# Nanobody design against amidophosphoribosyltransferase

The target is amidophosphoribosyltransferase from Rhodobacterales, possibly a single domain of it.

Target sequence: MSATNPTTAQAATQTYQAPLRPMSLIGIFKGGDADRILMRNRGGDIVALVEGEPNDGLTLTEAGEGWAMVMEGATIHRLVIG

Starting nanobody, numbered sequentially along the chain: QVQLVETGGGLVQAGGSLRLSCAASGNLSSFYLVGWFRQAPGKQRELVAAIFRDGPTSYADSVKGRFTISRDNTKGSVYLQMNSLKPEDTAVYYCAASRRPTGFSSFDYWGRGTQVTVSS

Predicted structure:
Amino acid sequence: MSATNPTTAQAATQTYQAPLRPMSLIGIFKGGDADRILMRNRGGDIVALVEGEPNDGLTLTEAGEGWAMVMEGATIHRLVIG
Amino acid sequence: QVQLVETGGGLVQAGGSLRLSCAASGNLSSFYLVGWFRQAPGKQRELVAAIFRDGPTSYADSVKGRFTISRDNTKGSVYLQMNSLKPEDTAVYYCAASRRPTGFSSFDYWGRGTQVTVSS
């Protein structure tokens, strides 16, 4: 992936590509049949995950106080609020 | 066409209360997820509170214990009760809603916002 702001000339001659962001946890929902979260994906979009239901290539496997475990392929991410 | 409309914003002294309302041109009860976001000048928009159609809620840490999100099943409206307001709560508040999650985004519908100003 091309660097986001390495040079002005590079930005002027390329198709625009937004920088990838770290995935981040926005909110945790307890009290339903399954845990749910809101998170921000690498593209900056807010996505909702329901425990055990894949969405956007991600699956919520566990959530606790201020944290969530999200599976992406073979990788498990531990996300914290913020 | 669905439009979200926020009401209830205004000027209030610190320690006071406001109740924001969110309604759709149709009925908000059909949306899977409804949330309140806020944006202060020069800051990023942040989630304040959200409620799923079947009840579960989530709150930003900065508002827990002071704000309550709820829904009126009769009217299909969603509310944000804001108590013990602080100057730091000053922002434009946006209602946002989502149909069931598909693709990349959970919030596809946004209101135009309502200003909340909390004075010392």
């Amino acid at each position: 992936m091309s660097a986001t702001n390495p040079t002005t000339a590079q930005a002027a001659t390329q198709t625009y590509q937004a920088p990838l962001r770290p995935m981040s946890l926005i909110g945790i929902f307890k009290g339903g049949d399954a845990d749910r979260i809101l998170m921000r994906n690498r593209g900056g979009d807010i996505v909702a995950l329901v425990e055990g239901e894949p969405n956007d290539g991600l699956t919520l496997t566990e959530a606790g106080e201020g944290w969530a475990m999200v599976m992406e392929g073979a990788t498990i991410h531990r996300l914290v609020i913020g | 066409q669905v439009q979200l409309v926020e009401t209830g914003g205004g000027l209030v002294q610190a320690g006071g209360s406001l109740r924001l309302s969110c309604a759709a041109s149709g009925n908000l009860s059909s949306f899977y997820l409804v949330g309140w976001f806020r944006q202060a000048p020069g800051k990023q928009r942040e989630l304040v509170a959200a409620i799923f159609r079947d009840g579960p809620t989530s709150y930003a840490d900065s508002v827990k214990g002071r704000f309550t999100i709820s829904r009126d099943n009769t009217k299909g409206s969603v509310y944000l009760q804001m108590n013990s307001l602080k100057p730091e709560d000053t922002a434009v508040y946006y209602c946002a809603a989502s149909r069931r999650p598909t693709g990349f985004s959970s919030f596809d519908y946004w209101g135009r916002g309502t200003q909340v100003t909390v004075s010392s």

All structures and outcomes here are computed, so any gain or loss in binding is a prediction rather than a measurement.

## 1. Phe104→Gln + Phe107→Leu

With Phe104→Gln + Phe107→Leu, both in CDR3, the variant scores above the starting design. Phe104 lay against target Asp45, whereas Gln104 finds no lasting partner. Leu107 keeps the hydrophobic contact with target Ile46 but not with Leu38, and binder Ser106 loses its hold on target Val47 and Ala48. These losses do not explain the gain, though removing an aromatic ring from beside a carboxylate may help. This variant becomes the parent, the design on which further changes are made.

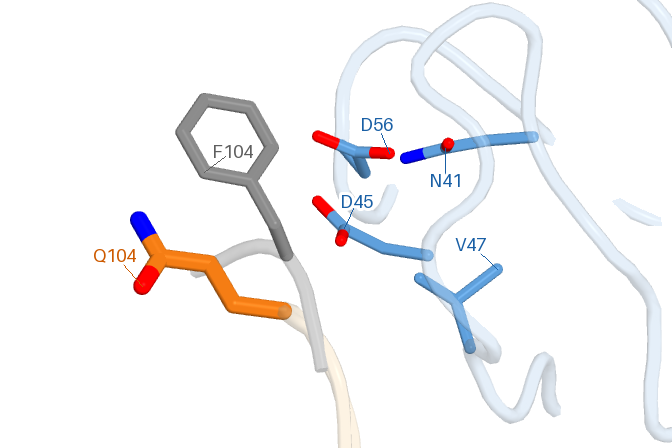
Phe104→Gln near target Asp45, Val47 and Asp56, with the old side chain in gray, the new one in orange and target residues in blue. These views use one predicted model apiece and draw its polar contacts as dashes; the text follows the consensus of the predictions, so the two can differ.

## 2. Tyr32→Trp + Ala50→Tyr

Tyr32→Trp + Ala50→Tyr scores far below the parent, and no reliable binding mode emerges. Tyr32 in CDR1 had no regular target contact, but Ala50 in CDR2 sat against target Phe29. A tyrosine may not fit where a methyl group meets that ring, although either change could be responsible.

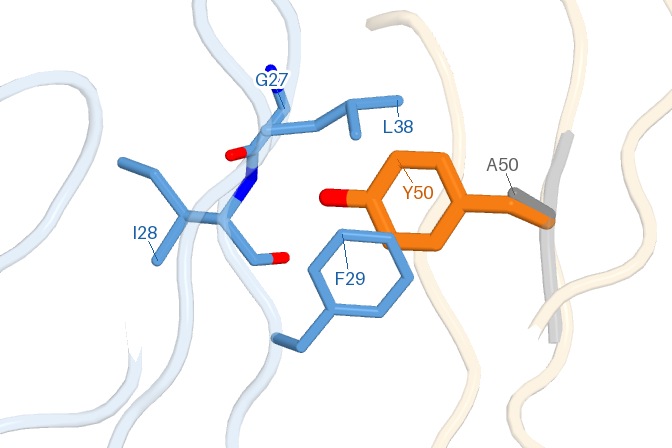
Ala50→Tyr, overlaid on the parent's pose, near target Ile28, Phe29 and Leu38.

## 3. Ser58→Arg + Gly103→Ser

The modelled interface deteriorates sharply with Ser58→Arg + Gly103→Ser, leaving the nanobody's placement uncertain. Ser58 in CDR2 hydrogen-bonded to the backbone of target Ile28 and touched Phe29, while Gly103 in CDR3 only grazed target Ala48 and Asn55. A long, charged arginine in the close quarters at 58 is the likelier cause.

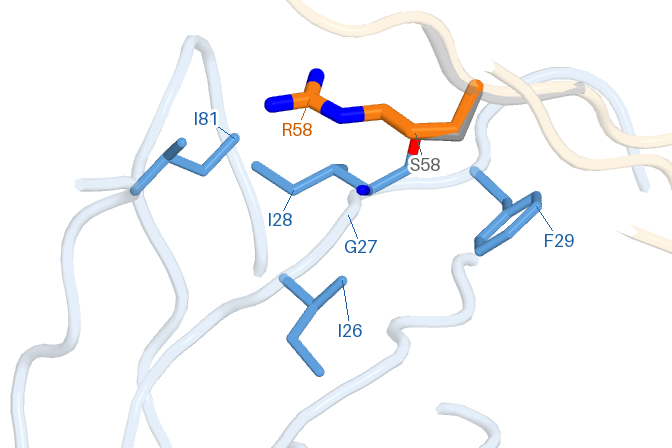
Ser58→Arg, overlaid on the parent's pose, near target Ile26, Ile28 and Phe29.

## 4. Phe52→Glu + Thr57→Ile

The CDR2 pair Phe52→Glu + Thr57→Ile is expected to give a much weaker binder, with no dependable docking. Phe52 rested against target Phe29 and Arg36, and Thr57 only skirted target residues 28–30. Glutamate could in principle pair with Arg36, but it cannot replace a ring's nonpolar surface against Phe29. That loss may outweigh any effect of Ile57.

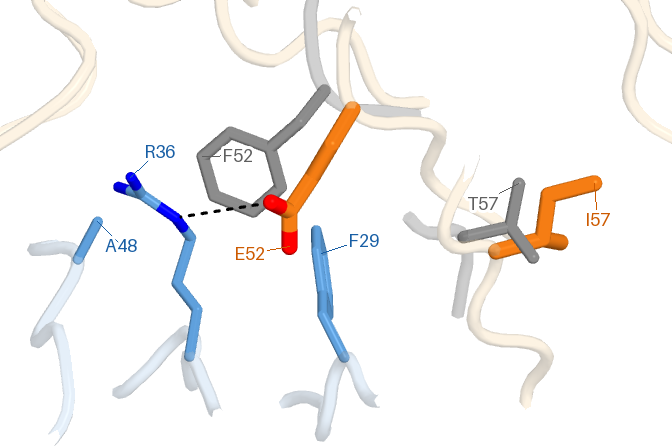
Phe52→Glu + Thr57→Ile with target Phe29, Arg36 and Ala48.

## 5. Pro56→Leu + Thr102→Lys

Pro56→Leu + Thr102→Lys underperforms the parent in silico. In CDR2, Leu56 keeps proline's contact with target Phe29 and also reaches Gly31, Gly32 and Arg36. In CDR3, Lys102 settles on nothing, although Thr102 brushed target Val50 and Glu53. Binder Gln104 gains target Asp56, while binder Leu33 loses Phe29. The wider reach brings no net benefit, perhaps because proline's rigidity helps shape CDR2.

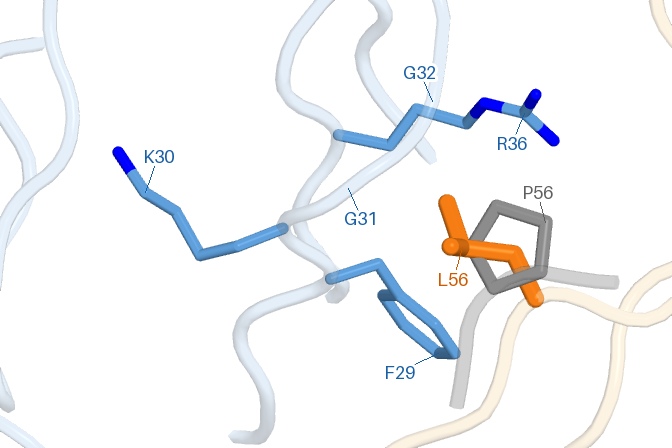
Pro56→Leu beside target Phe29, Gly31, Gly32 and Arg36.

## 6. Thr102→Arg + Gln104→Phe

Combining Thr102→Arg + Gln104→Phe puts the score far below the parent's. Arg102 turns threonine's faint contact into a salt bridge with target Glu53, but also comes near the like charge of target Arg36. Phe104 makes a backbone hydrogen bond to target Asn55, where glutamine had no fixed partner. Repulsion or the returning ring could outweigh these bonds, and this variant cannot distinguish the two.

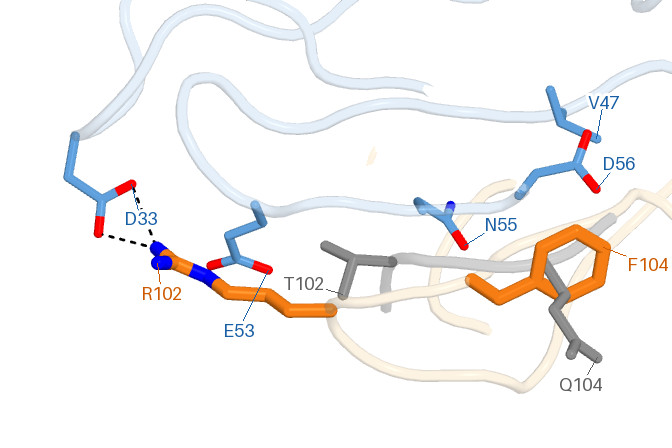
Thr102→Arg + Gln104→Phe near target Glu53, Asn55 and Asp56, with the parent overlaid on the new pose.

## 7. Ser58→Ala

The modelled interface improves with Ser58→Ala alone. Alanine gives up the hydrogen bond to the backbone of target Ile28 but stays against Phe29. Binder Thr57 gains a main-chain hydrogen bond with target Lys30, Pro56 reaches target Gly31, and framework Leu47 reaches target Leu38, which binder Leu33 releases. A small nonpolar side chain seems to let CDR2 settle better on the target loop, consistent with the poor showing of the Arg58 variant. This is the new parent.

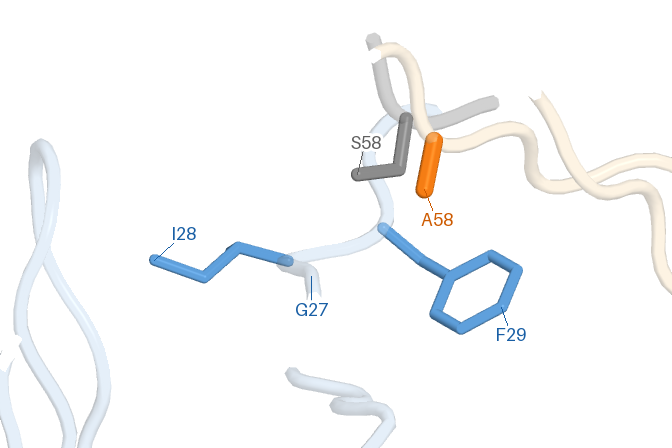
Ser58→Ala beside target Gly27, Ile28 and Phe29.

## 8. Thr102→Arg + Gly103→Ser

Thr102→Arg + Gly103→Ser outperforms the parent in silico. Where Thr102 had no persistent contact, Arg102 lies along target Val50 and forms a salt bridge with Glu53, again close to target Arg36. Gly103 skimmed target Asn55 and Asp56, whereas Ser103 rests against Glu53. Binder Gln104 now hydrogen-bonds to the backbone of target Pro54, and Pro56 adds target Gly32.

CDR3 appears better anchored on this acidic loop, though the credit cannot be divided. Both changes are carried forward. Their success here suggests that their earlier partners, Phe104 and Arg58, caused the setbacks in variants 6 and 3.

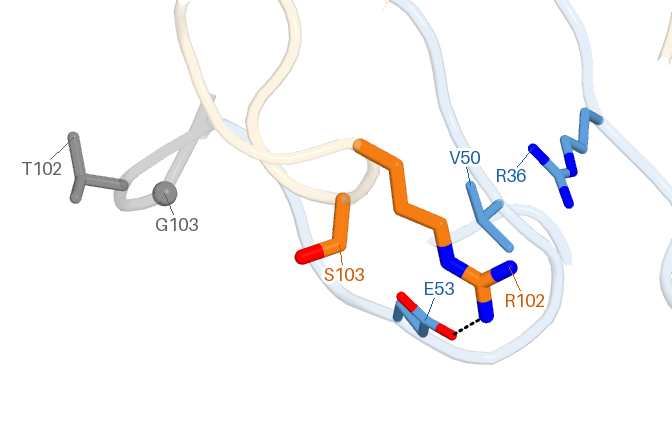
Thr102→Arg + Gly103→Ser with target Arg36, Val50 and Glu53, the parent overlaid on the new pose.

## 9. Gln104→Trp

A much weaker binder is expected from Gln104→Trp. The hydrogen bond to target Pro54 disappears, and the indole only grazes target Asn41, Asp45, Val47 and Asp56. The nanobody shifts, taking Arg102 away from target Val50 and Arg36, and Pro56 away from target Gly32. A bulky ring seems poorly suited to these largely polar surroundings.

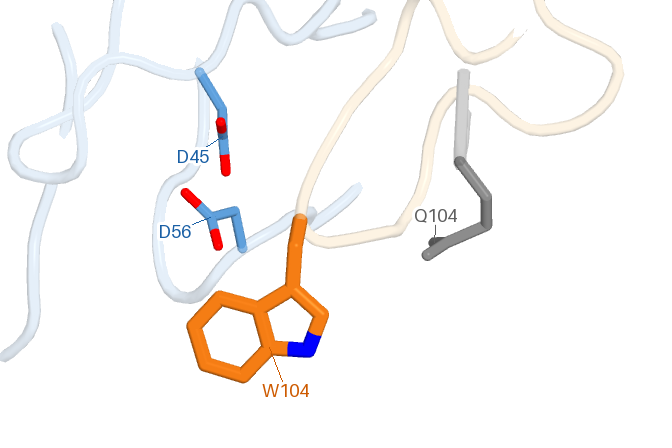
Gln104→Trp near target Asp45 and Asp56, with the parent overlaid on the new pose.

## 10. Ala50→Val + Pro56→Glu

Ala50→Val + Pro56→Glu scores far below the parent and yields no trustworthy complex. Both original residues touched target Phe29, and Pro56 also met Gly31, Gly32 and Arg36. Branched valine may crowd the ring, while glutamate brings charge and flexibility to a snug site. Either reading fits variants 2 and 5, but neither change is tested alone.

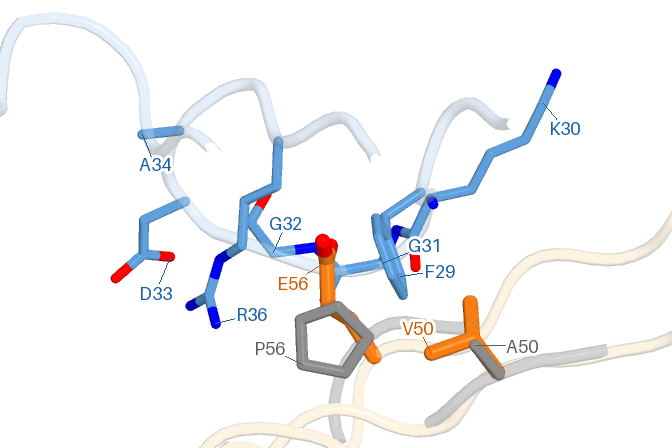
Ala50→Val + Pro56→Glu, overlaid on the parent's pose, near target Phe29, Gly31, Gly32 and Arg36.

## 11. Ile51→Leu + Ser106→Pro

With Ile51→Leu + Ser106→Pro, the modelled interface deteriorates greatly. Position 51 in CDR2 stays at the fringe of target Phe29. In CDR3, Ser106 lightly touched the target's Asp45–Val47 strand, and Pro106 sits against Asp45. Binder Arg102 leaves target Val50 and Arg36, and Ser103 leaves Glu53. Proline's restricted backbone may reshape CDR3, though Leu51 cannot be ruled out.

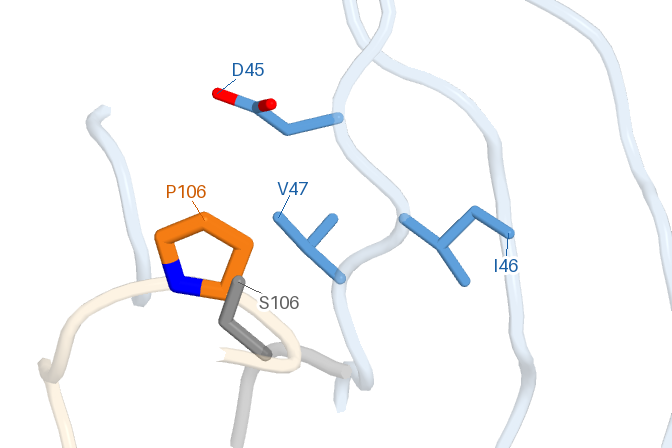
Ser106→Pro beside target Asp45, Ile46 and Val47.

## 12. Arg102→His + Leu107→Arg

In silico, Arg102→His + Leu107→Arg underperforms by a wide margin, and its position on the target is unresolved. Histidine is shorter and mostly neutral, a poor substitute in the salt bridge with target Glu53 and the contact with Val50. Leu107 nestled against target Leu38 and Ile46, with a main-chain hydrogen bond to Ile46, so arginine would put a charge on a hydrophobic patch. Both changes could plausibly hurt.

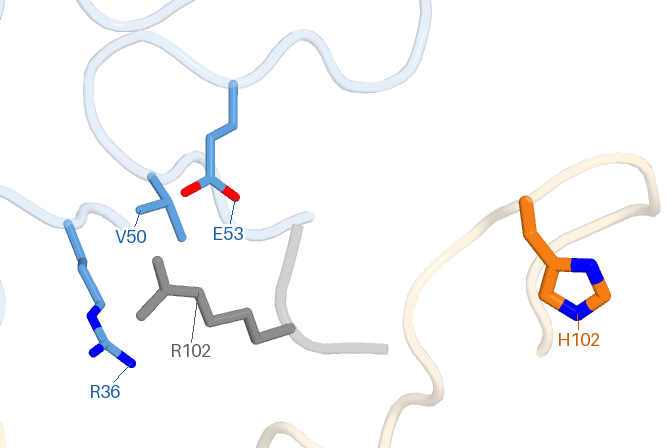
Arg102→His, overlaid on the parent's pose, near target Arg36, Val50 and Glu53.

## 13. Gln104→Arg + Ser106→Phe

The variant carrying Gln104→Arg + Ser106→Phe is expected to be a far weaker binder. Arg104 loses the hydrogen bond to target Pro54 and merely brushes Asn55. Phe106 makes fuller contact than serine, against target Asp45, Val47 and Asp56. Meanwhile, binder Pro56 loses target Gly31 and Gly32, and Thr57 loses its bond to Lys30. Extra bulk in CDR3 may be prying CDR2 off its site.

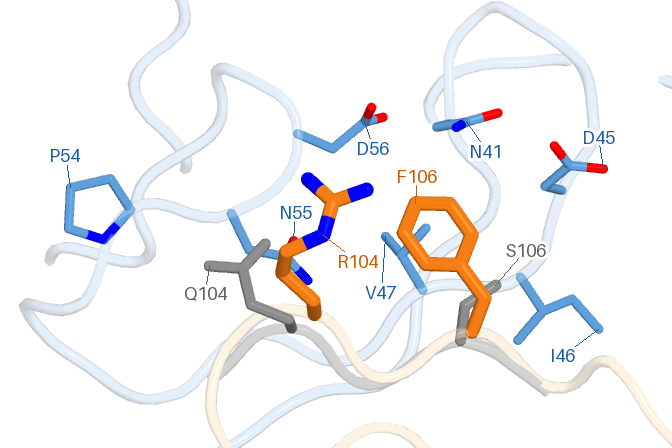
Gln104→Arg + Ser106→Phe with target Asp45, Val47, Pro54, Asn55 and Asp56.

## 14. Gln104→Phe

On its own, Gln104→Phe scores far below the parent. The ring has no consistent partner, and the hydrogen bond to target Pro54 is gone. Binder Arg102 moves away from target Arg36, but any relief of repulsion does not compensate. This isolates a preference for glutamine over phenylalanine and supports the idea that position 104 contributed to the outcomes of variants 1 and 6.

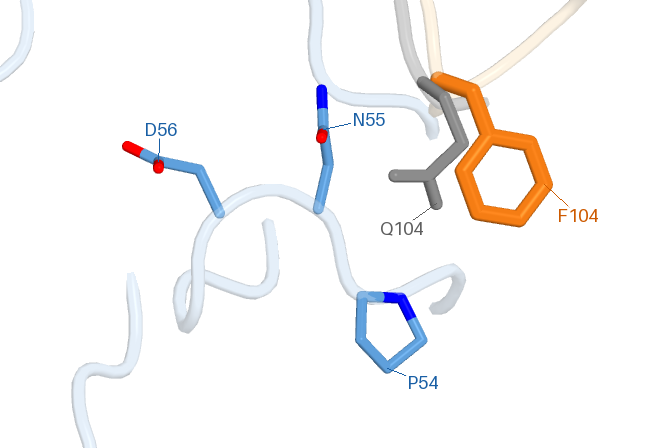
Gln104→Phe near target Pro54, Asn55 and Asp56.

## 15. Asp54→Glu + Thr57→Asp

Asp54→Glu + Thr57→Asp, both in CDR2, makes the modelled interface deteriorate severely. Glu54 keeps the charge but not the salt bridge with target Arg36, which suggests that length matters. Asp57 loses the main-chain bond with target Lys30 and only grazes Phe29. The nanobody shifts, with Pro56 losing target Gly31 and Arg36, and Ser103 losing target Glu53. Either change could start that movement.

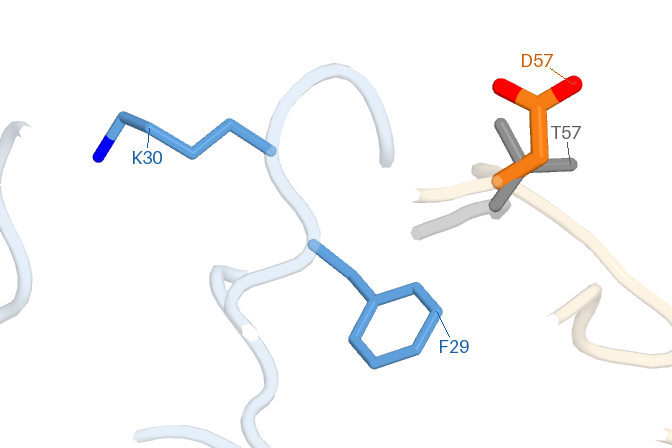
Thr57→Asp near target Phe29 and Lys30.

## 16. Ile51→Val

Ile51→Val scores about level with the parent. Both side chains make only glancing contact with target Phe29, so removing one carbon probably matters little to the interface. The parent keeps Ile51.

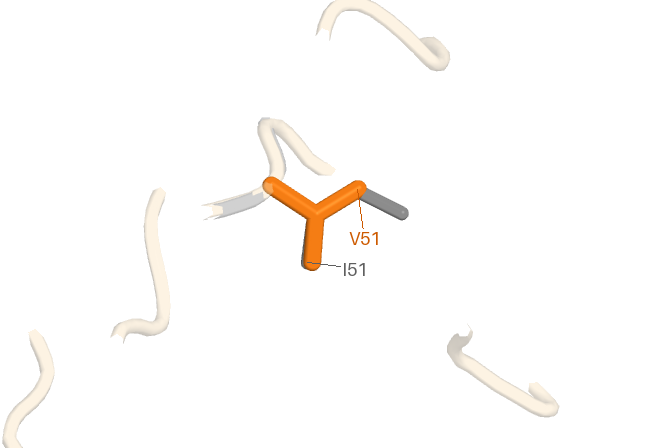
Ile51→Val, with no target residue near enough to be drawn.

## 17. Leu33→Phe + Ser103→Gly

Leu33→Phe + Ser103→Gly heavily underperforms in silico, with no convincing placement on the target. Leu33 in CDR1 lay against target Phe29, where a larger ring may clash. Glycine removes the side chain at target Glu53 and may loosen CDR3. Earlier parents docked with Gly103, so suspicion leans toward Phe33.

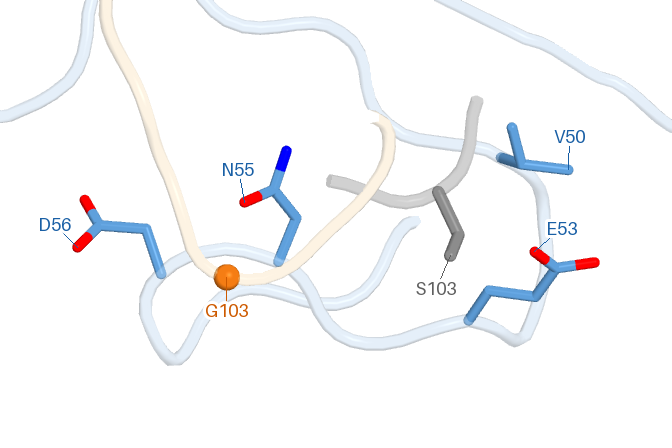
Ser103→Gly, overlaid on the parent's pose, near target Val50, Glu53, Asn55 and Asp56.

## The best design

Variant 8 is the best overall, carrying Ser58→Ala + Thr102→Arg + Gly103→Ser + Phe104→Gln + Phe107→Leu. It scores far above the starting nanobody, and its interface is predicted with confidence.

Final sequence: QVQLVETGGGLVQAGGSLRLSCAASGNLSSFYLVGWFRQAPGKQRELVAAIFRDGPTAYADSVKGRFTISRDNTKGSVYLQMNSLKPEDTAVYYCAASRRPRSQSSLDYWGRGTQVTVSS

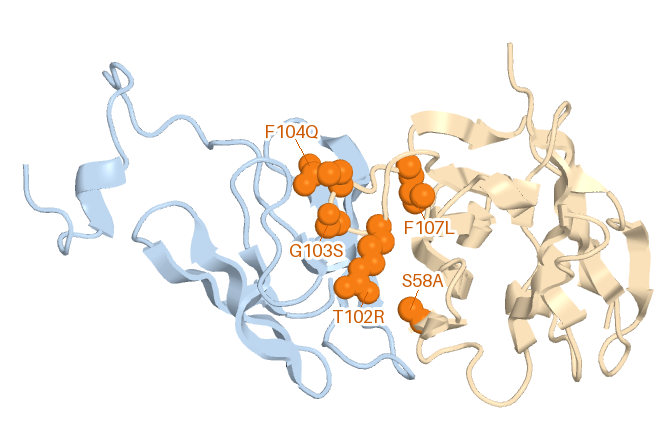
The final complex, with the target in pale blue, the binder in pale orange and side chains that differ from the start as orange spheres.

## What this target wants from a binder

The predictions favor a close nonpolar fit around target Phe29, supplied by binder Leu33, Ala50, Phe52, Pro56 and Ala58. Small side chains appear to suit 50 and 58, with direct evidence for alanine over serine at 58. Alongside, binder Asp54 pairs with target Arg36, and the Thr57 backbone bonds with target Lys30.

Target Ile26, Leu38 and Ile46 call for hydrophobic partners, here Leu107 and framework Phe37, Leu47 and Trp110. The main chain of binder Ser105 and Leu107 hydrogen-bonds with target Ala48 and Ile46, respectively.

At the target's Glu53–Asp56 loop, the models favor polar residues: Arg102 for the salt bridge, a small Ser103 beside it, and Gln104 bonding to the Pro54 backbone. Arg102 is tolerated despite the nearby target Arg36.

The predictions argue most clearly against aromatic rings at binder position 104. On evidence from paired changes, they also disfavor added bulk or charge around target Phe29, a longer acid at binder 54, proline or phenylalanine at 106, and a charge at 107.